Engineer: The starting design is a 66-residue minibinder against a Micromonosporaceae 2-dehydro-3-deoxyphosphogluconate aldolase. How does it sit?

Target: MAILRGLSPSETVELANRAWDAGVSLLEVPIGRPEHVAALTATVAAGAERGQLVGAGTVITREQVRVAAQAGARYTVAPGFDPAVLAASLAAGLPHLPGVGTATEVQRAQSAGCGWVKAFPATALGTAWFQAIQGPFPDLQYVATGGLTVDTVPGFLAAGARVAAVGTGLADPGQYERLVALVKSHSG

Starting binder: MDFLLEMWLSMMNGNPKKRKVLGKNLKKYLRSVKKSTRFFYEGKSFSPSELIDYLEKKGIIEKDDR

Here is the predicted structure of the unmutated complex.
Amino acid sequence: MAILRGLSPSETVELANRAWDAGVSLLEVPIGRPEHVAALTATVAAGAERGQLVGAGTVITREQVRVAAQAGARYTVAPGFDPAVLAASLAAGLPHLPGVGTATEVQRAQSAGCGWVKAFPATALGTAWFQAIQGPFPDLQYVATGGLTVDTVPGFLAAGARVAAVGTGLADPGQYERLVALVKSHSG
Amino acid sequence: MDFLLEMWLSMMNGNPKKRKVLGKNLKKYLRSVKKSTRFFYEGKSFSPSELIDYLEKKGIIEKDDR
């Protein structure tokens, strides 16, 4: 997964195209700040040319769900779990990936019908958190996010994260080359 | 493995009251991709139209109102 935070529209599109070229299809553009919506809109347009969908990240209010839908996002992502944001996203026809960091939040997300959760911040939680949480919640899929690099991704996948997210470190050519190799080794 | 597809279908399963709107938007997505696109789902490979037909046959998404 790629998270393209805090970049200009043209920089966001450039990194999105790199991520898609590498075979990364799960991509979000955070809109926690109003000035980032232009980057989401531009990335949606670039994705449409390639048959790629774009998620809006940091969608934590009902208004941000409306903004994300109007910008053409096809799913919403949040660092936390808010049932009102979940409900607003689903009413707009957009799947929602809520964030968790505790067993209570995992339980609440599961009870609300979420089979996928974002575990944030993954580097603060540690790989041991992913191993432990699957005991009581074995049927959920976990997206490890927050502080990961291409070098740390394999540890979180081995710990039981289904997906791991990387940030704008993809702008670094060395990180990008390692990402391409990582995706190839996992695609078979 | 298409993680977005799996996440979308998981959300529909966990939220039956929203299956219609989520399913409609999933079909919109599947109709927007290149016809040569392959989806891997339940150990099978599908074109976009084959996947729509399969999901409709299983009752996961609704057939078009025509």

Analyst: Its first helix lies across the target's Leu26, Leu53, Tyr75, Pro95, Leu97 and Trp116. Its second covers the target's Leu90 to Pro95 and reaches Leu53. All structures and binding outcomes here are computed, not measured.

Engineer: Taking the start as the reference, the first trial is W8F/M11Q. Binder Trp8 touches target Leu53 and Pro95, and Met11 touches Leu86, Leu90, Pro95 and His96.

Analyst: Predicted affinity is about the same. Phe8 keeps only Pro95, while Gln11 gives up Leu86 and hydrogen-bonds to the His96 backbone. That bond may offset the lost packing.

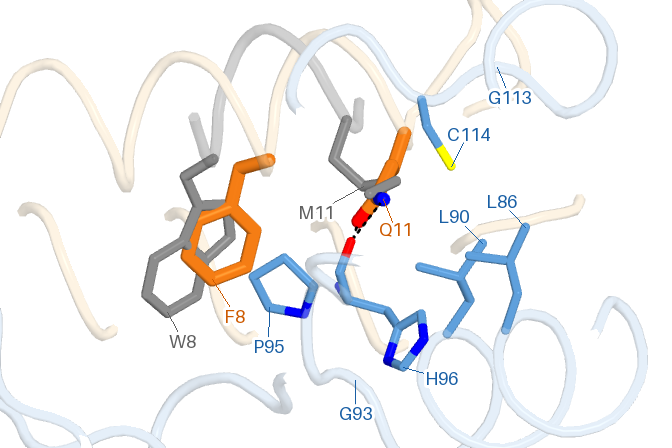
W8F/M11Q near target Leu90, Pro95 and His96, with old side chains gray, new ones orange and target residues blue. These views use one predicted model apiece and draw its polar contacts as dashes; only those that persist from model to model count as bonds in the text.

Engineer: What about F3W/S10T? Phe3 rests on the target's Trp116, Arg162 and Val163, and Ser10 grazes Gly113, Gly115 and Trp116.

Analyst: The pair is predicted to destabilize the complex. Trp3 trades Arg162 for Leu26, and Thr10 settles against Gly115 and Trp116. Added bulk around Trp116 may fit poorly.

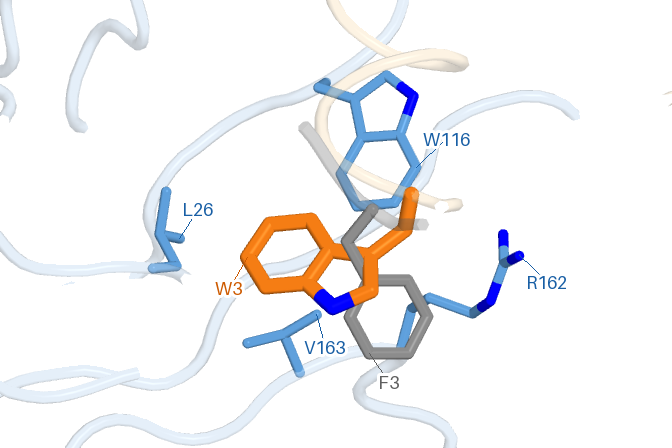
F3W beside target Leu26, Trp116, Arg162 and Val163.

Engineer: And E6A/L22S? Glu6 leans on target Trp116 and forms a salt bridge with Arg162; Leu22 nestles against Leu90, Gly93, Leu94 and Pro95.

Analyst: Predicted affinity is far lower, and the binder has no reliable placement. Removing a charge pair and a hydrophobic anchor together probably costs too much, though their shares are unknown.

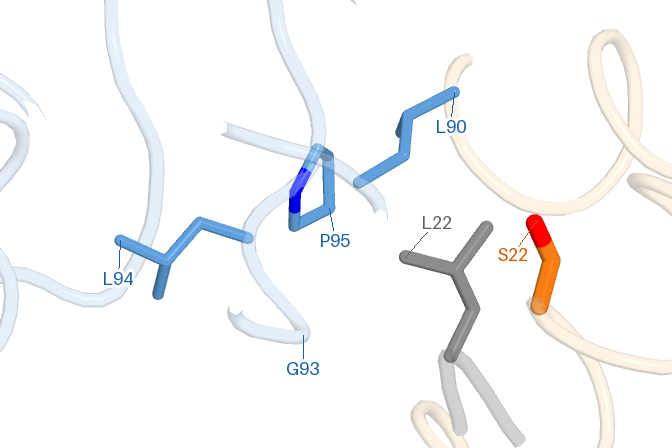
L22S beside target Leu90, Gly93, Leu94 and Pro95.

Engineer: Next is M7I/G14S/Y29W. Met7 contacts the target's Tyr75, Leu97 and Trp116, Gly14 skims Ala112 and Gly113, and Tyr29 touches Leu53.

Analyst: These swaps lower predicted affinity. Ser14 meets Gly113 and Trp29 keeps Leu53, but Ile7 retains only Trp116. Branched isoleucine may lack methionine's reach.

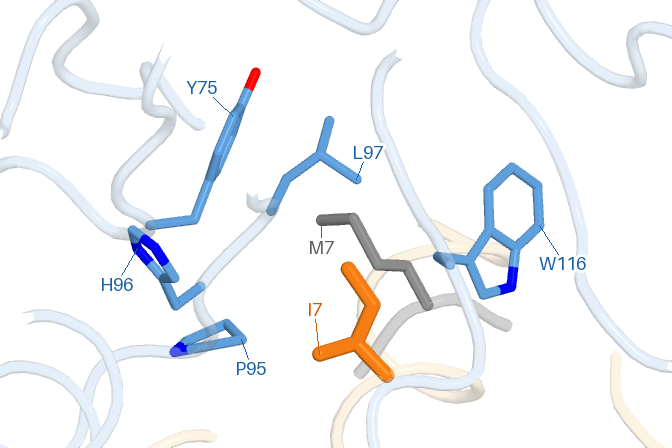
M7I beside target Tyr75, Leu97 and Trp116.

Engineer: How does M11A/K28E fare? Met11 lies in the target's Leu90 and His96 patch, and Lys28 only brushes Arg74.

Analyst: Predicted affinity hardly moves. Ala11 leaves that patch mostly uncovered, while Glu28 forms a salt bridge with Arg74, so a loss and a gain may cancel.

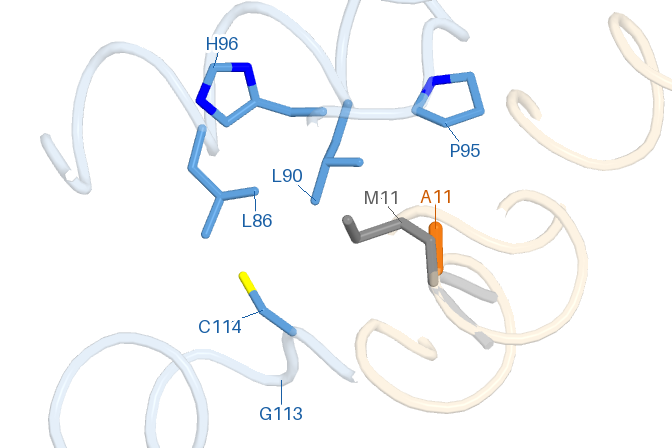
M11A beside target Leu86, Leu90, Pro95 and His96.

Engineer: Then S10A/L22E, changing Ser10's light touch near target Gly115 and Leu22's seat between Leu90 and Pro95?

Analyst: It is predicted to destabilize the complex severely, leaving no trustworthy arrangement. Leu22 is the likelier cause, since both serine and glutamate there accompany a collapse, but neither swap comes alone.

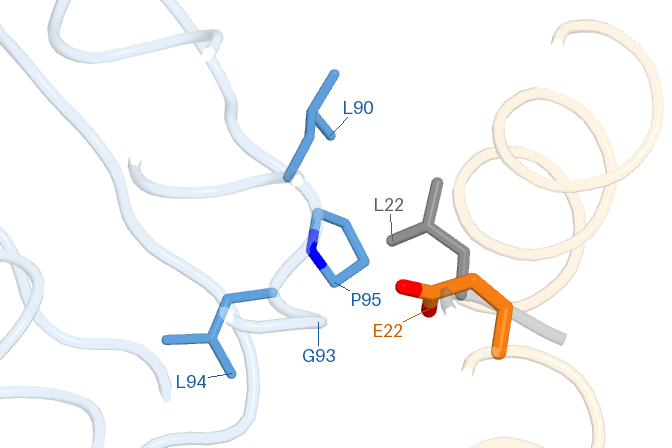
L22E beside target Leu90, Gly93, Leu94 and Pro95.

Engineer: What of F3M/L4R/K28E? Phe3 sits by target Trp116, Leu4 against Leu26, Leu53 and Tyr75, and Lys28 near Arg74.

Analyst: Predicted affinity falls sharply, and the binder's position is uncertain. Arginine would put a charge on a hydrophobic patch, making L4R a plausible but unproven cause.

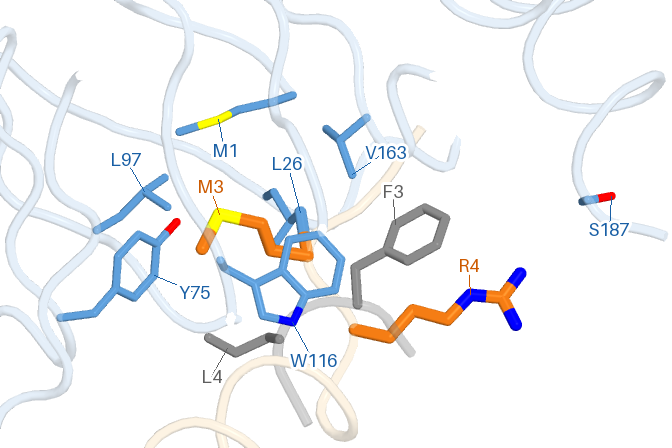
F3M/L4R near target Leu26, Tyr75, Leu97 and Trp116.

Engineer: Consider N15H/V21T/Y29L. Asn15 touches target Leu90 and hydrogen-bonds to the Gly113 backbone; Val21 rests on Gly93, and Tyr29 on Leu53.

Analyst: Predicted affinity is much lower. His15 bonds to the Ala112 backbone instead, Thr21 makes only faint contact, and Leu29 keeps Leu53. Binder Leu22 also slips off Leu94 and Pro95, so the second helix may be less well seated.

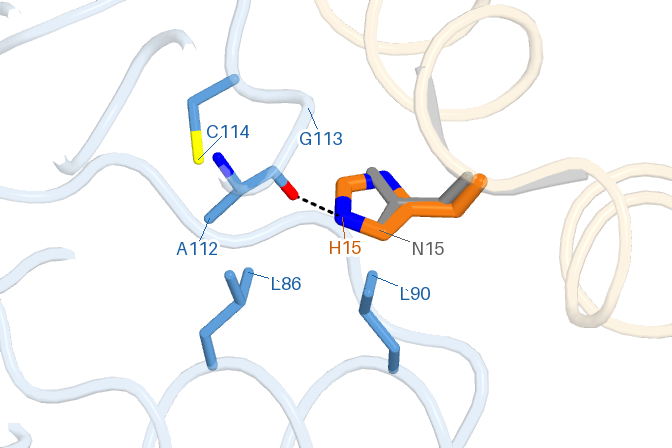
N15H beside target Leu90, Ala112 and Gly113.

Engineer: And W8F/G14A, where Trp8 spans target Leu53 and Pro95 and Gly14 lies close to Ala112 and Gly113?

Analyst: That is predicted to destabilize the complex. Phe8 holds only Pro95, and Ala14 presses on Gly113. Since W8F was tolerated alongside M11Q, position 14 may have little room for a side chain.

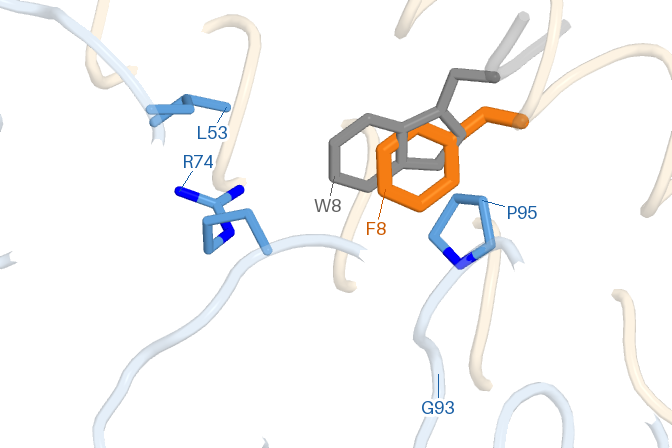
W8F beside target Leu53 and Pro95.

Engineer: Next comes F3M/K18Y/K34N. Phe3 contacts the target's Trp116, Arg162 and Val163, Lys18 lies on Leu90, and Lys34 has no lasting partner.

Analyst: Predicted affinity is higher, and this becomes the reference. Met3 exchanges Arg162 for Leu26, Tyr18 covers Leu90 and Ala91, and Asn34 stays free. A flexible chain on the strands and a ring on the target helix may both help.

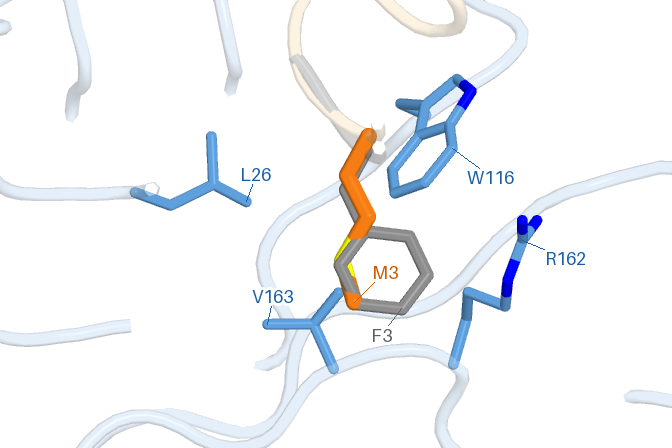
F3M beside target Leu26, Trp116, Arg162 and Val163.

Engineer: On that reference, what does M11F/N25D do? Met11 touches target Leu86, Leu90 and His96; Asn25 hydrogen-bonds to the Gly93 backbone and, through its own backbone, to Arg74.

Analyst: It lowers predicted affinity. Phe11 reaches more of the target and Asp25 forms a salt bridge with Arg74, yet binder Asp25 and Asn15 lack the earlier bonds to Gly93 and Gly113. The ring may crowd the site.

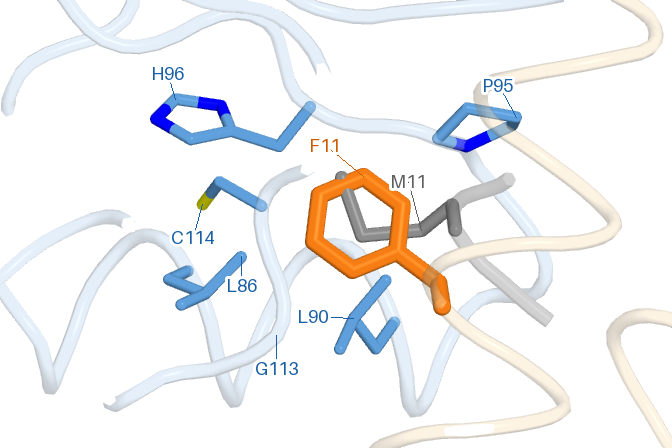
M11F beside target Leu90, His96, Gly113 and Cys114.

Engineer: How about W8F/Y29F? Trp8 now touches target Leu53, Arg74 and Pro95, and Tyr29 touches Leu53.

Analyst: Predicted affinity is essentially unchanged. Phe8 keeps Pro95 and Phe29 keeps Leu53, suggesting that neither the larger ring nor the hydroxyl is needed.

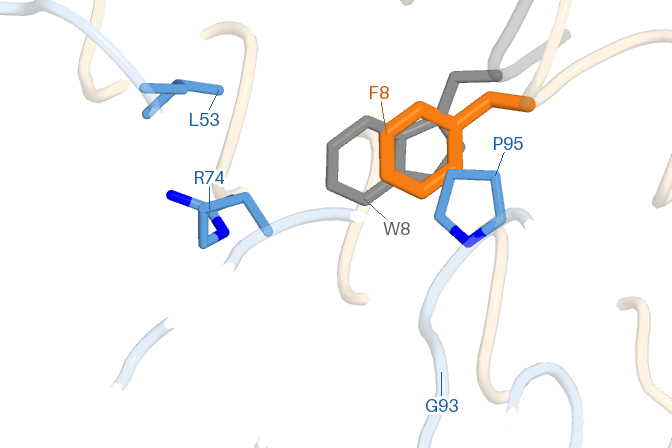
W8F beside target Leu53, Arg74 and Pro95.

Engineer: And N25D/Y29A, with Asn25 bonded to target Arg74 and Gly93, and Tyr29 on Leu53?

Analyst: The predicted effect is neutral. Asp25 stays against Gly93 without those bonds, and even Ala29 reaches Leu53. Both positions seem forgiving, which points toward Phe11 as the problem in M11F/N25D.

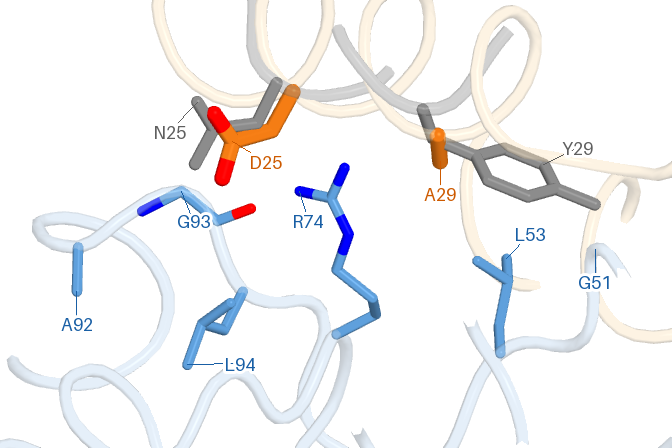
N25D/Y29A near target Leu53, Arg74 and Gly93.

Engineer: Then L4V/G14T/Y18W? Leu4 contacts the target's Leu26, Leu53 and Tyr75, Gly14 skirts Ala112 and Gly113, and Tyr18 covers Leu90 and Ala91.

Analyst: The set is predicted to destabilize the complex. Val4 loses Leu26, and Trp18 keeps the same partners. Thr14 bonds to the Gly113 backbone while binder Asn15 lets go of it. Crowding at position 14 may again contribute.

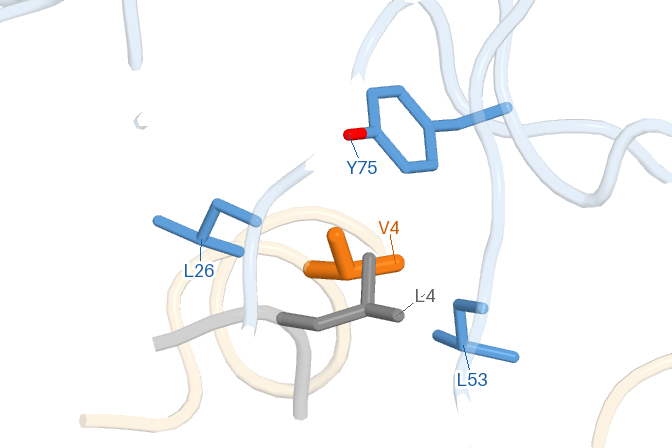
L4V beside target Leu26, Leu53 and Tyr75.

Engineer: What about M11Q/S32D? Met11 lies on target Leu86, Leu90 and His96, and Ser32 has no consistent contact.

Analyst: These swaps are predicted to stabilize the complex and carry forward into the reference. Gln11 touches Leu90 and Cys114, with its side chain bonded to the His96 backbone and its main chain to Gly113. Asp32 forms a salt bridge with Arg74. Since M11Q with W8F was neutral, that charge pair may matter, though nothing isolates it.

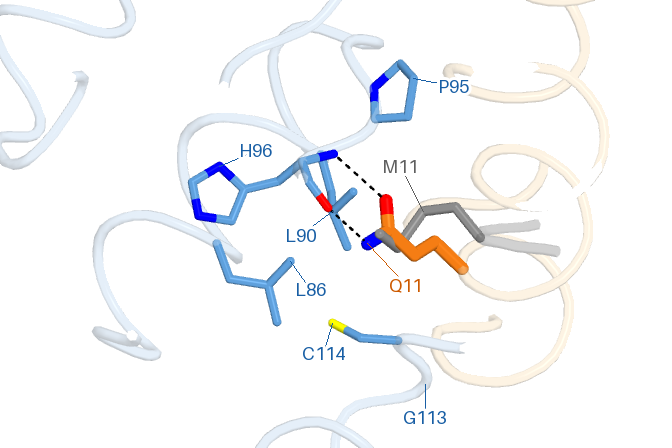
M11Q beside target Leu90, His96, Gly113 and Cys114.

Engineer: And W8F/N25G? Trp8 now rests only on target Pro95, while Asn25 bonds to Arg74 and Gly93.

Analyst: Predicted affinity is higher, so both swaps join the reference. Phe8 keeps Pro95, and Gly25 hardly meets the target. Binder Tyr18 gains Ala87, Val21 moves from Gly93 to Ala91, and the Lys28 backbone bonds to Arg74. Removing the side chain at 25 may let the second helix settle better.

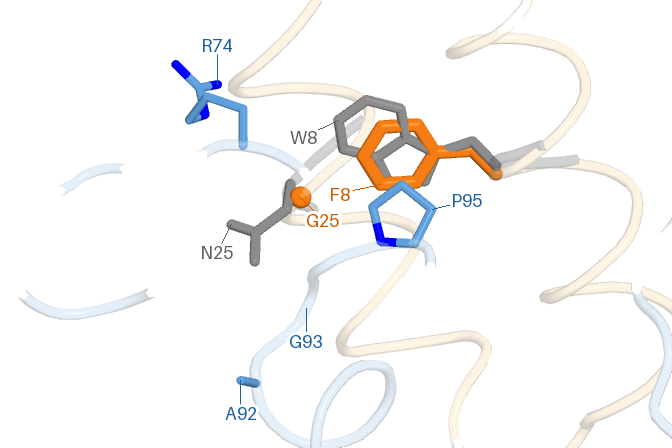
W8F/N25G near target Arg74, Gly93 and Pro95.

Engineer: Which design is best overall?

Analyst: That one, carrying F3M/W8F/M11Q/K18Y/N25G/S32D/K34N. Its predicted affinity is far higher than the start's, and its interface is modelled with confidence.

Final binder: MDMLLEMFLSQMNGNPKYRKVLGKGLKKYLRDVNKSTRFFYEGKSFSPSELIDYLEKKGIIEKDDR

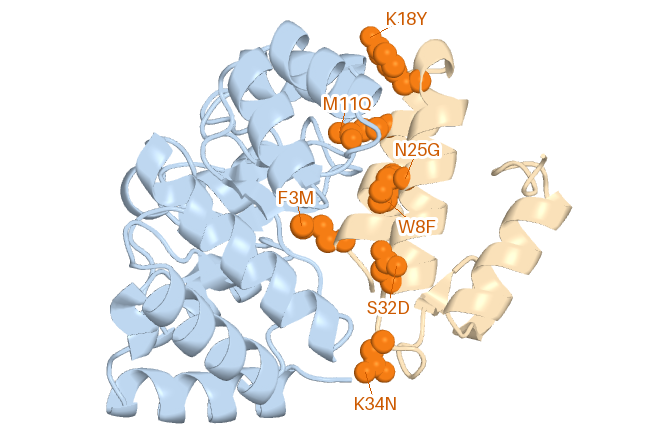
The whole final complex, with the target pale blue, the binder pale orange and side chains that differ from the start as orange spheres.

Engineer: So what does this target want from a binder?

Analyst: The predictions favor a hydrophobic core: Met3 and Met7 on the target's Leu97 and Trp116, Leu4 on Tyr75, Phe8 on Pro95, Tyr18 along Ala87, Leu90 and Ala91, and Leu22 on Leu90 and Gly93. Around it, they favor binder Glu6 bonded to Trp116, Ser10, Gln11 and Asn15 bonded to exposed target backbone, and Asp32 facing Arg74. Glycine suits binder positions 14 and 25, while 29 tolerates alanine or phenylalanine.

With the caution that every swap came in a group, the predictions argue against polar or charged residues at 22, arginine at 4, isoleucine at 7, larger rings at 3, a ring at 11, any side chain at 14, and the N15H/V21T/Y29L combination.